# Nanobody design against a Myxococcia SCP2 domain-containing protein

Target, the SCP2 domain-containing protein from Myxococcia: MADSVDSIEGALDWLPKRFHSVAAADVSAVYLVELAGPGGGAFWLRIDDGRLSVGEGRTPAPDVVLRAAAPDFYGFLAGRENPDLLYMEERIVVEGSLSLALKLRVIFSASASS

Starting nanobody (VHH), numbered sequentially rather than by an antibody scheme: QVQLQESGGGVVGPGGSLRLACAFSGRNIIVAFAAWFRQTPGEERDFVAAIRWSDGDASYGDFVEGRFTITRDNAKNTVNLQMNFLKPEDTADYYCAAIIAGDGDDAGAYWGQGTQVTVSS

A model of the two together, with the target as the first chain:
């Protein structure tokens, strides 16, 4: 399976394959992810009723906005970067609900076969 | 409201050991993540060690080379750093950091004030 995510298209393919619906059962939220630099852009994800929807671009009125340099965020998706360290070092900036943002760590694993 | 307090720093000879501790204080604290960083004057802060609170999963900066061990104590809300085989280049201010979870205004990232470690020959 692909261990390398370096584009918005790659991220949109990766996220559904790593989605753990049981971990997301109590989440109803829209996330906006804005990535700077090469390979960057914006995408959104919506979690509702244990289901995931994703799409490219921005969405109005998200519950959480995550901002990062694209390589840092893709490093998190690939399992090369610790998302807690990225947040602690301000390499991922969170606006909105931190508790919803923290849930992403358990909702998406770096490996499809947990 | 949430405060992190480091202790255990001091002066030690090369090859010596020190144990750092960091206590988290505040009402109804839920620790999600804890870490140690270090900084020398005029340089950027370096990652030393981190631990995920839920399962104790630990990670270390490359320069640690197996010499340090991070541990957590859920009952005391503390994180510790055992430092062995200390070298002069380990001289720095050591800071603990944590992500505090919860439903209140206190959720977020927090940093301690630092504790000085000096390794002198």
């Amino acid at each position: 399976m692909a261990d390398s995510v370096d584009s918005i298209e790659g991220a949109l393919d990766w996220l559904p394959k790593r989605f753990h619906s049981v971990a997301a059962a109590d989440v109803s939220a829209v996330y906006l992810v804005e990535l700077a630099g090469p390979g960057g852009g914006a995408f959104w994800l919506r979690i509702d009723d244990g289901r995931l929807s994703v799409g490219e671009g921005r969405t109005p009125a998200p519950d959480v906005v995550l901002r990062a340099a694209a390589p840092d965020f893709y490093g998190f998706l690939a399992g090369r970067e610790n998302p807690d360290l990225l947040y602690m070092e301000e390499r991922i900036v969170v606006e909105g609900s931190l508790s919803l943002a923290l849930k992403l760590r358990v909702i998406f694993s770096a490996s499809a076969s947990s | 409201q949430v405060q992190l307090q480091e202790s255990g720093g001091g002066v030690v000879g090369p090859g010596g050991s020190l144990r750092l501790a960091c206590a988290f204080s505040g009402r109804n604290i839920i620790v999600a993540f804890a870490a140690w960083f270090r900084q020398t004057p005029g340089e950027e802060r370096d990652f030393v060690a981190a631990i995920r609170w839920s399962d104790g999963d630990a990670s270390y900066g490359d320069f640690v080379e197996g010499r340090f061990t991070i541990t957590r104590d859920n009952a005391k809300n503390t994180v510790n750093l055992q430092m062995n085989f200390l070298k002069p280049e380990d001289t720095a201010d050591y800071y603990c950091a944590a992500i505090i979870a919860g439903d209140g205004d206190d959720a977020g990232a927090y940093w301690g004030q630092g504790t000085q470690v000096t390794v002198s020959s």

Every structure and every effect on binding described here came from a model's predictions, not from measurement.

## The binder's CDRs around target Asp84, Leu85 and Met88

Trial 1 made p.Ile99Lys in the binder's CDR3, where the isoleucine lay against target Asp84, Tyr87, Met88 and Leu102. It came out far behind the parent, the starting design, in the prediction. The model could not place the binder reliably, probably because a charged side chain suited this largely hydrophobic patch poorly.

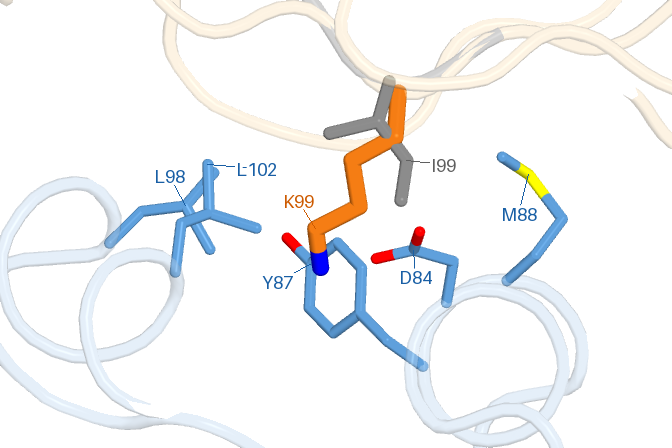
p.Ile99Lys laid onto the parent's pose, with the old side chain gray, the new one orange and target Asp84, Tyr87, Met88 and Leu102 blue. Here and below, any dashes link polar atoms that lie close in one sampled model; the description keeps to bonds found in a majority of the models.

Trial 2 combined p.Ala32Gly + p.Phe33Tyr + p.Ala35Arg in CDR1. Phe33 had covered target Asp84, Leu85 and Met88, while Ala32 grazed target Arg105 and Ala35 grazed Leu85. The prediction put the variant far behind, with no dependable binding mode. Arginine beside a leucine was a plausible liability, but no mutation was isolated.

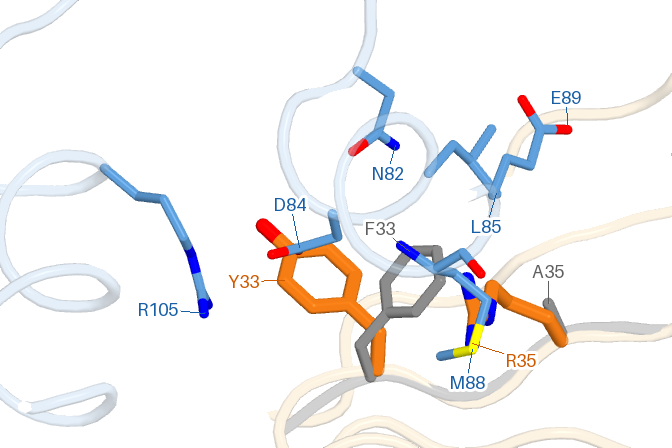
p.Phe33Tyr + p.Ala35Arg laid onto the parent's pose, near target Asp84, Leu85 and Met88.

Trial 3, p.Ala98Thr, changed a CDR3 residue that only brushed target Met88. It came out about level in the prediction, and the parent stayed. Threonine touched Met88 just as lightly, suggesting room for modest growth with little to gain. Binder Ala109 lost contact with target Tyr87.

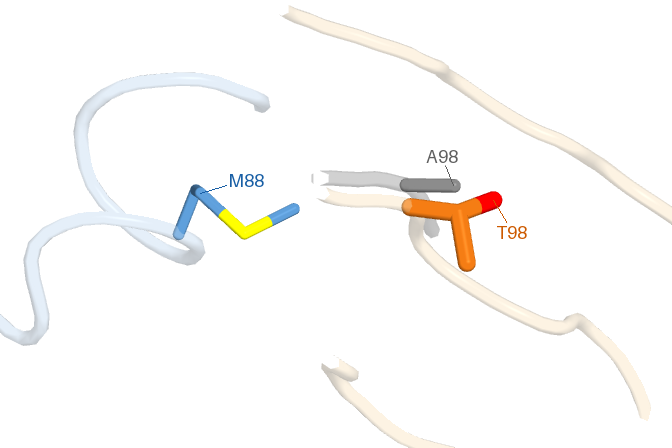
p.Ala98Thr beside target Met88.

Trial 4 paired p.Phe33Trp + p.Ala50Pro, replacing the ring over target Asp84, Leu85 and Met88 and a CDR2 alanine at the edge of Leu85. The pair fell far behind in the prediction. Its placement was uncertain, and either the larger ring or proline's backbone constraint could have been responsible.

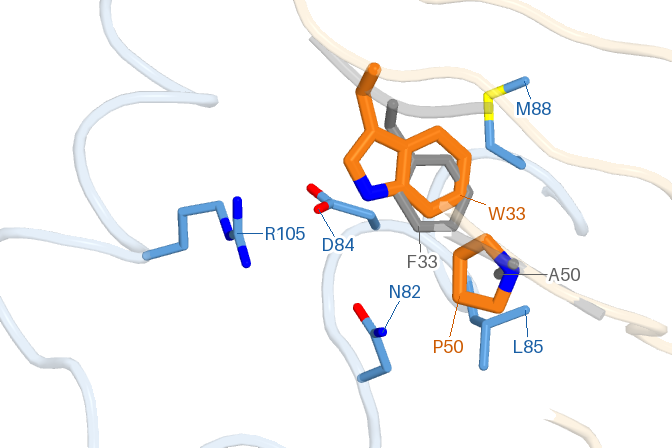
p.Phe33Trp + p.Ala50Pro near target Asp84, Leu85 and Met88.

Trial 5 changed that lightly touching alanine alone, with p.Ala50Leu. This came out far behind in the prediction and gave no trustworthy complex. Leucine matched target Leu85 chemically, so lack of space seemed the likelier problem.

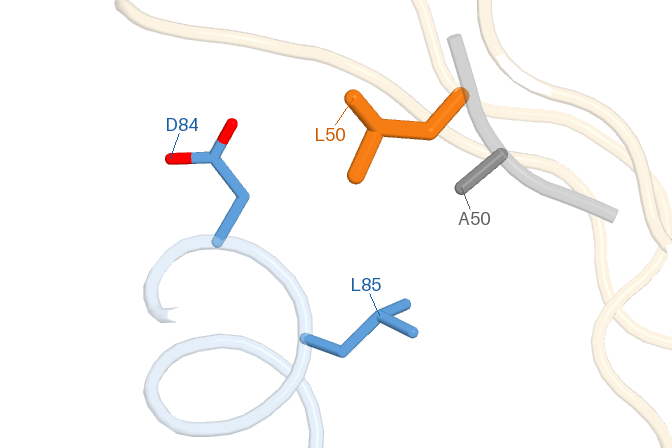
p.Ala50Leu beside target Asp84 and Leu85.

Trial 6, p.Ile99Leu, put an isomer in place of the residue contacting target Asp84, Tyr87, Met88 and Leu102. The prediction left it far behind. Leucine kept the other contacts but missed Leu102, suggesting that shape mattered as well as hydrophobicity.

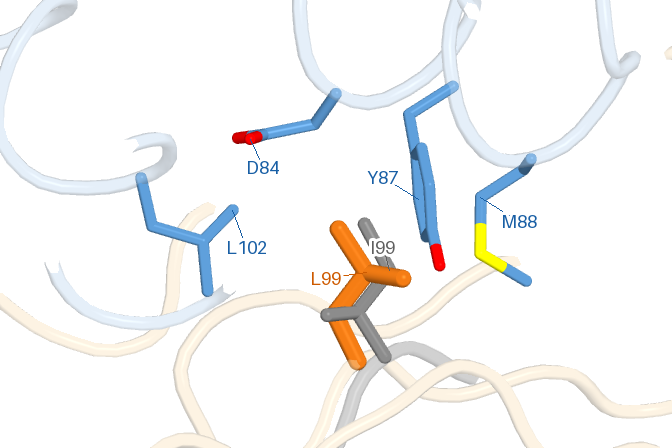
p.Ile99Leu among target Asp84, Tyr87, Met88 and Leu102.

Trial 7 made p.Phe33Gln + p.Ser59Arg, altering the ring on target Asp84, Leu85 and Met88 and a CDR2 serine that skimmed target Asn82. It finished far behind in the prediction. With no reliable structure, the effects of losing the ring and adding a long, charged side chain could not be separated.

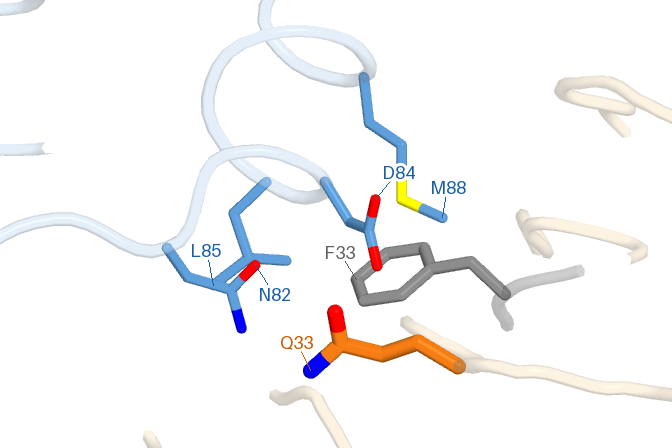
p.Phe33Gln near target Asn82, Asp84, Leu85 and Met88.

Trial 8 replaced the same ring alone, with p.Phe33Leu. The variant came out behind in the prediction. Leucine still met target Asp84 and Leu85 but not Met88, and binder Ala109 came away from Tyr87 and Met88. Thinner coverage of Met88 probably outweighed a new salt bridge from binder Asp103 to target Lys103.

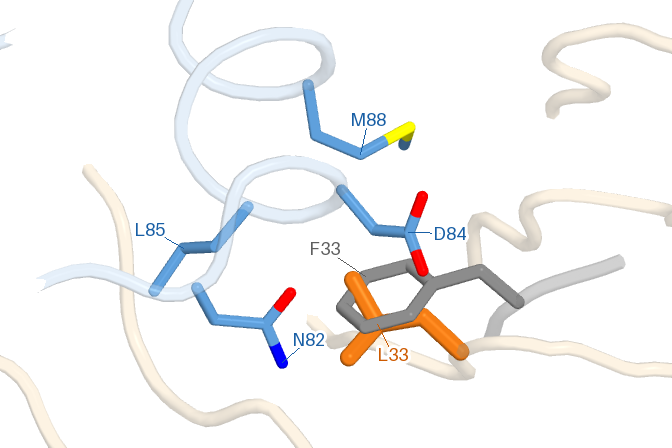
p.Phe33Leu beside target Asp84, Leu85 and Met88.

Trial 9, p.Ala50Met, returned to the alanine bordering target Leu85. In the prediction it ended far behind, without a credible docking. Even a flexible side chain was not accommodated, which strengthened the inference that this position was cramped.

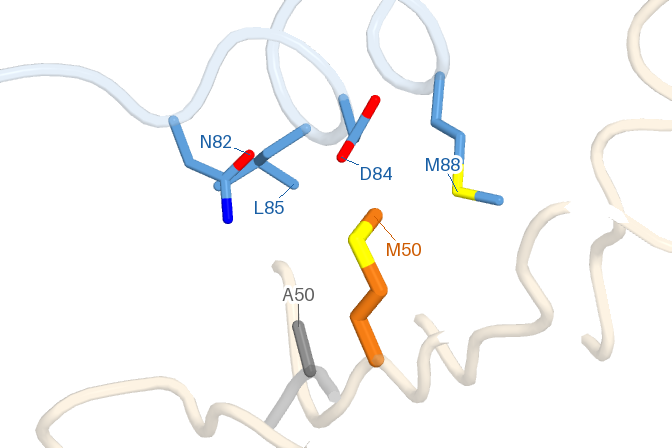
p.Ala50Met near target Asp84, Leu85 and Met88.

Trial 10 joined p.Phe33Tyr + p.Ile99Leu, at positions that both contacted target Asp84 and Met88. The combination came out far behind in the prediction, and the model found no convincing arrangement. Leu99 had been costly alone, so this said little about Tyr33.

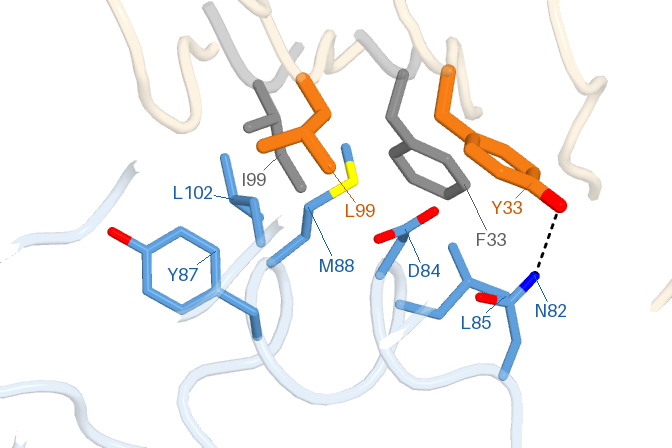
p.Phe33Tyr + p.Ile99Leu near target Asp84, Leu85, Tyr87, Met88 and Leu102.

Trial 11 enlarged CDR3 with p.Ala98Val + p.Ala107Phe + p.Ala109Phe. Ala98 had brushed target Met88, Ala107 had brushed target Leu98, and Ala109 had rested on Tyr87 and Met88. The prediction placed it far behind, with the docking unresolved. Crowding where Ala109 already fitted closely was possible, but no single mutation could be blamed.

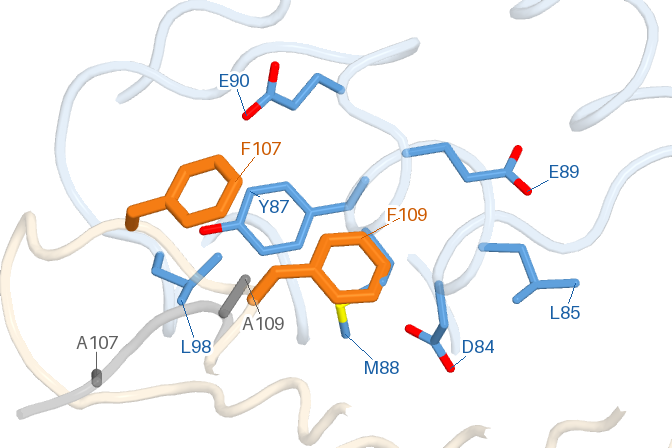
p.Ala107Phe + p.Ala109Phe laid onto the parent's pose, near target Tyr87, Met88 and Leu98.

Trial 12, p.Ile99Val, shortened the side chain spanning target Asp84, Tyr87, Met88 and Leu102. It came out behind in the prediction. Valine held only Tyr87 and Met88, and binder Ala109 lost Tyr87. Like leucine, it missed Leu102, so isoleucine's branching and reach both appeared useful.

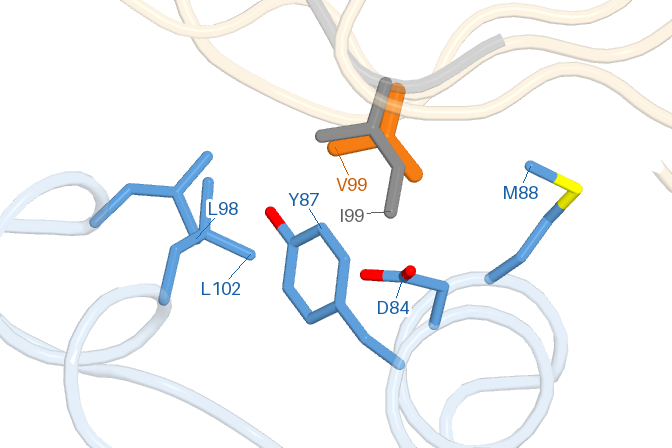
p.Ile99Val among target Asp84, Tyr87, Met88 and Leu102.

## From target Asn82 and Arg105 to Met88 and Ser99

Trial 13 combined p.Ala32His + p.Phe33Ala + p.Asp103Glu. Ala32 had grazed target Arg105, Phe33 had covered Asp84, Leu85 and Met88, and binder Asp103 in CDR3 had no persistent partner. The variant came out ahead in the prediction and became the parent. The pose shifted: His32 hydrogen-bonded to Arg105, Ala33 touched Met88, and Glu103 remained unengaged.

In the binder's framework, Phe37 moved from target Glu89 to Glu90, Phe47 moved from Leu85 to Glu89, and Arg45 formed a salt bridge with Glu90. Binder Ile99 lost Asp84. Removing the ring may have allowed this reseating, although the gain belonged to the mutations as a set.

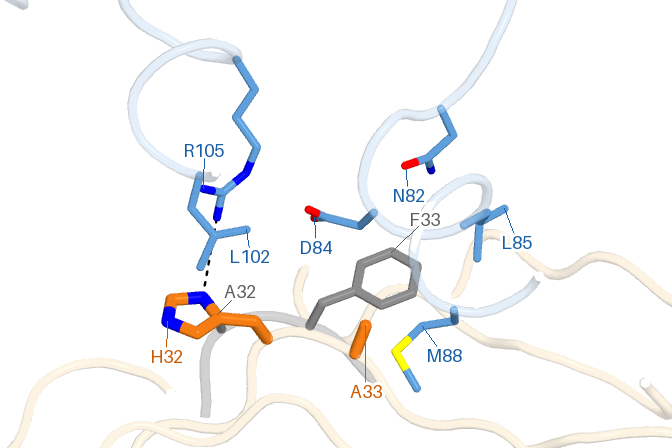
p.Ala32His + p.Phe33Ala near target Asp84, Leu85, Met88 and Arg105.

Trial 14 applied p.Ala98Tyr to the new parent, where the alanine just reached target Met88. It dropped far behind in the prediction. Tyrosine made no lasting target contact. Since threonine had been tolerated earlier, the ring's bulk may have disturbed the base of CDR3.

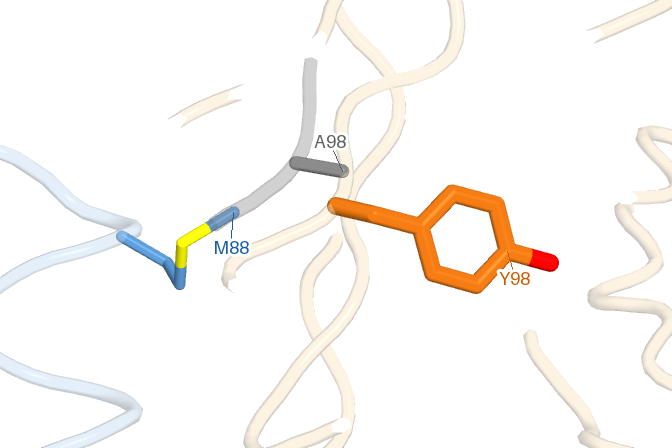
p.Ala98Tyr with target Met88.

Trial 15, p.Ala107Ile, changed a residue whose backbone now hydrogen-bonded to target Ser99. The prediction had it behind the parent. Isoleucine lay against Ser99 and Leu102, but that bond was gone. Binder Arg52 and Asp57 also lost hydrogen bonds to target Asn82, and Arg52 traded contact with Asp84 for Leu85. The added packing apparently did not repay these losses.

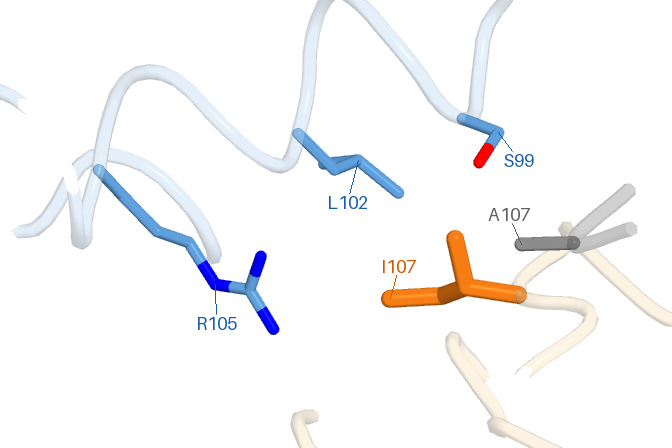
p.Ala107Ile near target Ser99, Leu102 and Arg105.

Trial 16 made p.Ala33Ser + p.Arg52Tyr. Ala33 had touched target Met88, while Arg52 in CDR2 had hydrogen-bonded to Asn82 and leaned on Asn82 and Asp84. This pair came out ahead in the prediction and was carried forward. In another shift of pose, Ser33 hydrogen-bonded to Asp84, and His32 switched its bond from Arg105 to Asp84. Tyr52 bonded to Asn82 and Arg105 while lying against Asp84 and Arg105.

Binder Phe37 left target Glu90 for Leu85 and Glu89, and binder Arg45 lost its salt bridge. Arg52 had sat near the like-charged target Arg105 in the starting design, so a neutral hydrogen-bonding ring plausibly suited the site better. Neither mutation was tested alone.

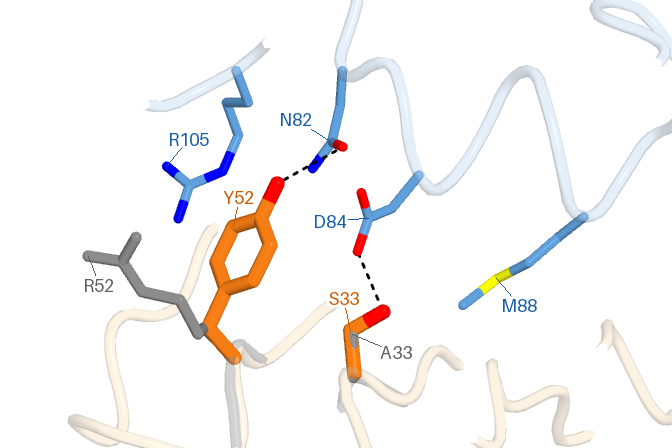
p.Ala33Ser + p.Arg52Tyr near target Asn82, Asp84 and Arg105, with the old binder laid onto the new pose.

## Target Leu98, Ser99 and Leu102

Trial 17 made p.Ala107Phe alone, at an alanine that in this parent only skimmed target Leu98. It moved ahead in the prediction and became the next parent. The ring spread across Leu98, Ser99 and Leu102, probably burying more hydrophobic surface. Binder Ser33, Ala50 and Tyr52 gained packing against target Asp84, Leu85 and Asn82, respectively, while binder Trp111 lost a hydrogen bond to the Met88 backbone.

Isoleucine had not reached Leu98, though it was tried in a different pose. The setback with Phe107 in trial 11 may have reflected its companion mutations or the earlier parent.

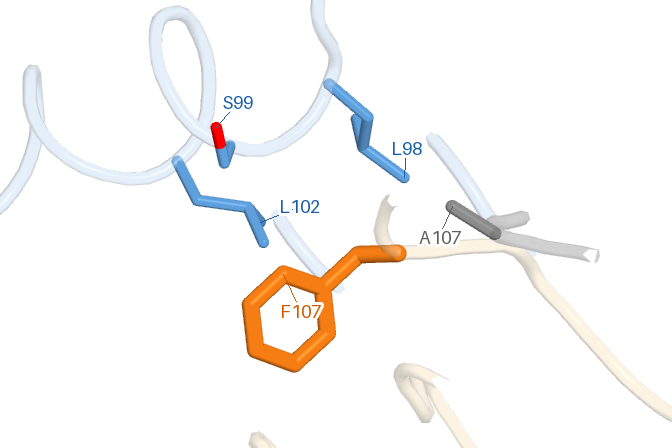
p.Ala107Phe against target Leu98, Ser99 and Leu102.

Trial 18, p.Phe107Tyr, added a hydroxyl to the ring covering target Leu98, Ser99 and Leu102. The prediction showed essentially no change, and Phe107 was kept. Tyrosine made the same contacts, suggesting that the ring did the work.

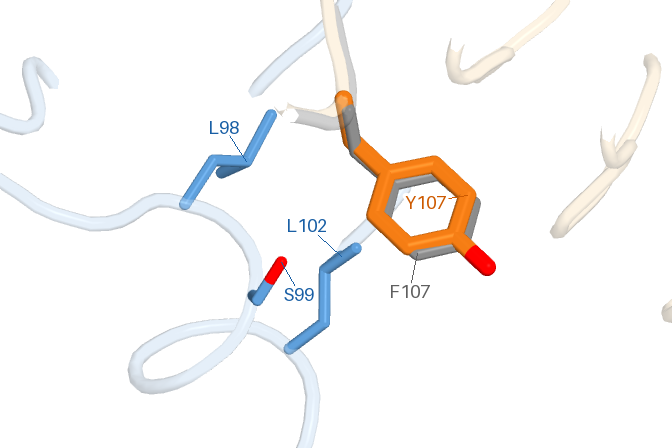
p.Phe107Tyr against target Leu98, Ser99 and Leu102.

## The whole interface

The best design was the one from trial 17, carrying p.Ala32His + p.Phe33Ser + p.Arg52Tyr + p.Asp103Glu + p.Ala107Phe. It came out far ahead of the start in the prediction, with a confidently modelled interface.

Final sequence: QVQLQESGGGVVGPGGSLRLACAFSGRNIIVHSAAWFRQTPGEERDFVAAIYWSDGDASYGDFVEGRFTITRDNAKNTVNLQMNFLKPEDTADYYCAAIIAGEGDDFGAYWGQGTQVTVSS

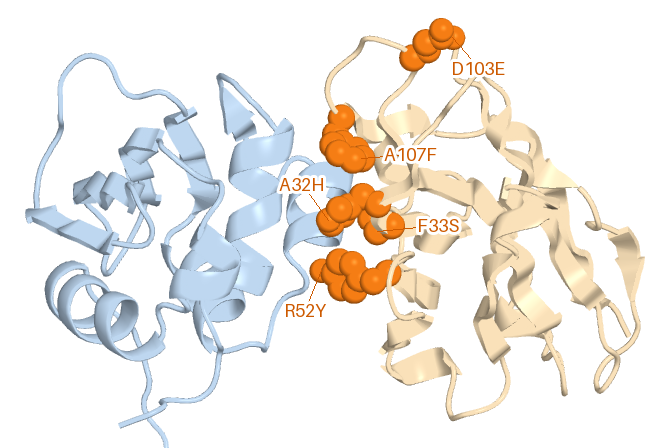
The final complex, with the target pale blue, the binder pale orange and the side chains that differ from the start as orange spheres.

The predictions favored hydrophobic cover for the target's helical surface. Binder Ile99 spanned target Asp84, Tyr87, Met88 and Leu102, and an aromatic ring at binder position 107 covered Leu98, Ser99 and Leu102. Binder Phe37, Phe47 and Ala50 surrounded target Leu85, Ala35 and Trp111 met Met88, and Ala109 met Tyr87.

At the polar edge, they favored neutral hydrogen-bonding side chains: binder His32 and Ser33 for target Asp84, and Tyr52 for Asn82 and Arg105, though these arrived in combinations. Binder Asp106, never mutated, bonded to target Ser97 and Ser99 and to the backbone of Leu98 and Ser99.

They disfavored replacing binder Ile99 with lysine, leucine or valine, and adding bulk at binder position 50 or a large ring at 98. Small side chains were the safer choice at those two positions, while the room for growth lay at 107, toward target Leu98.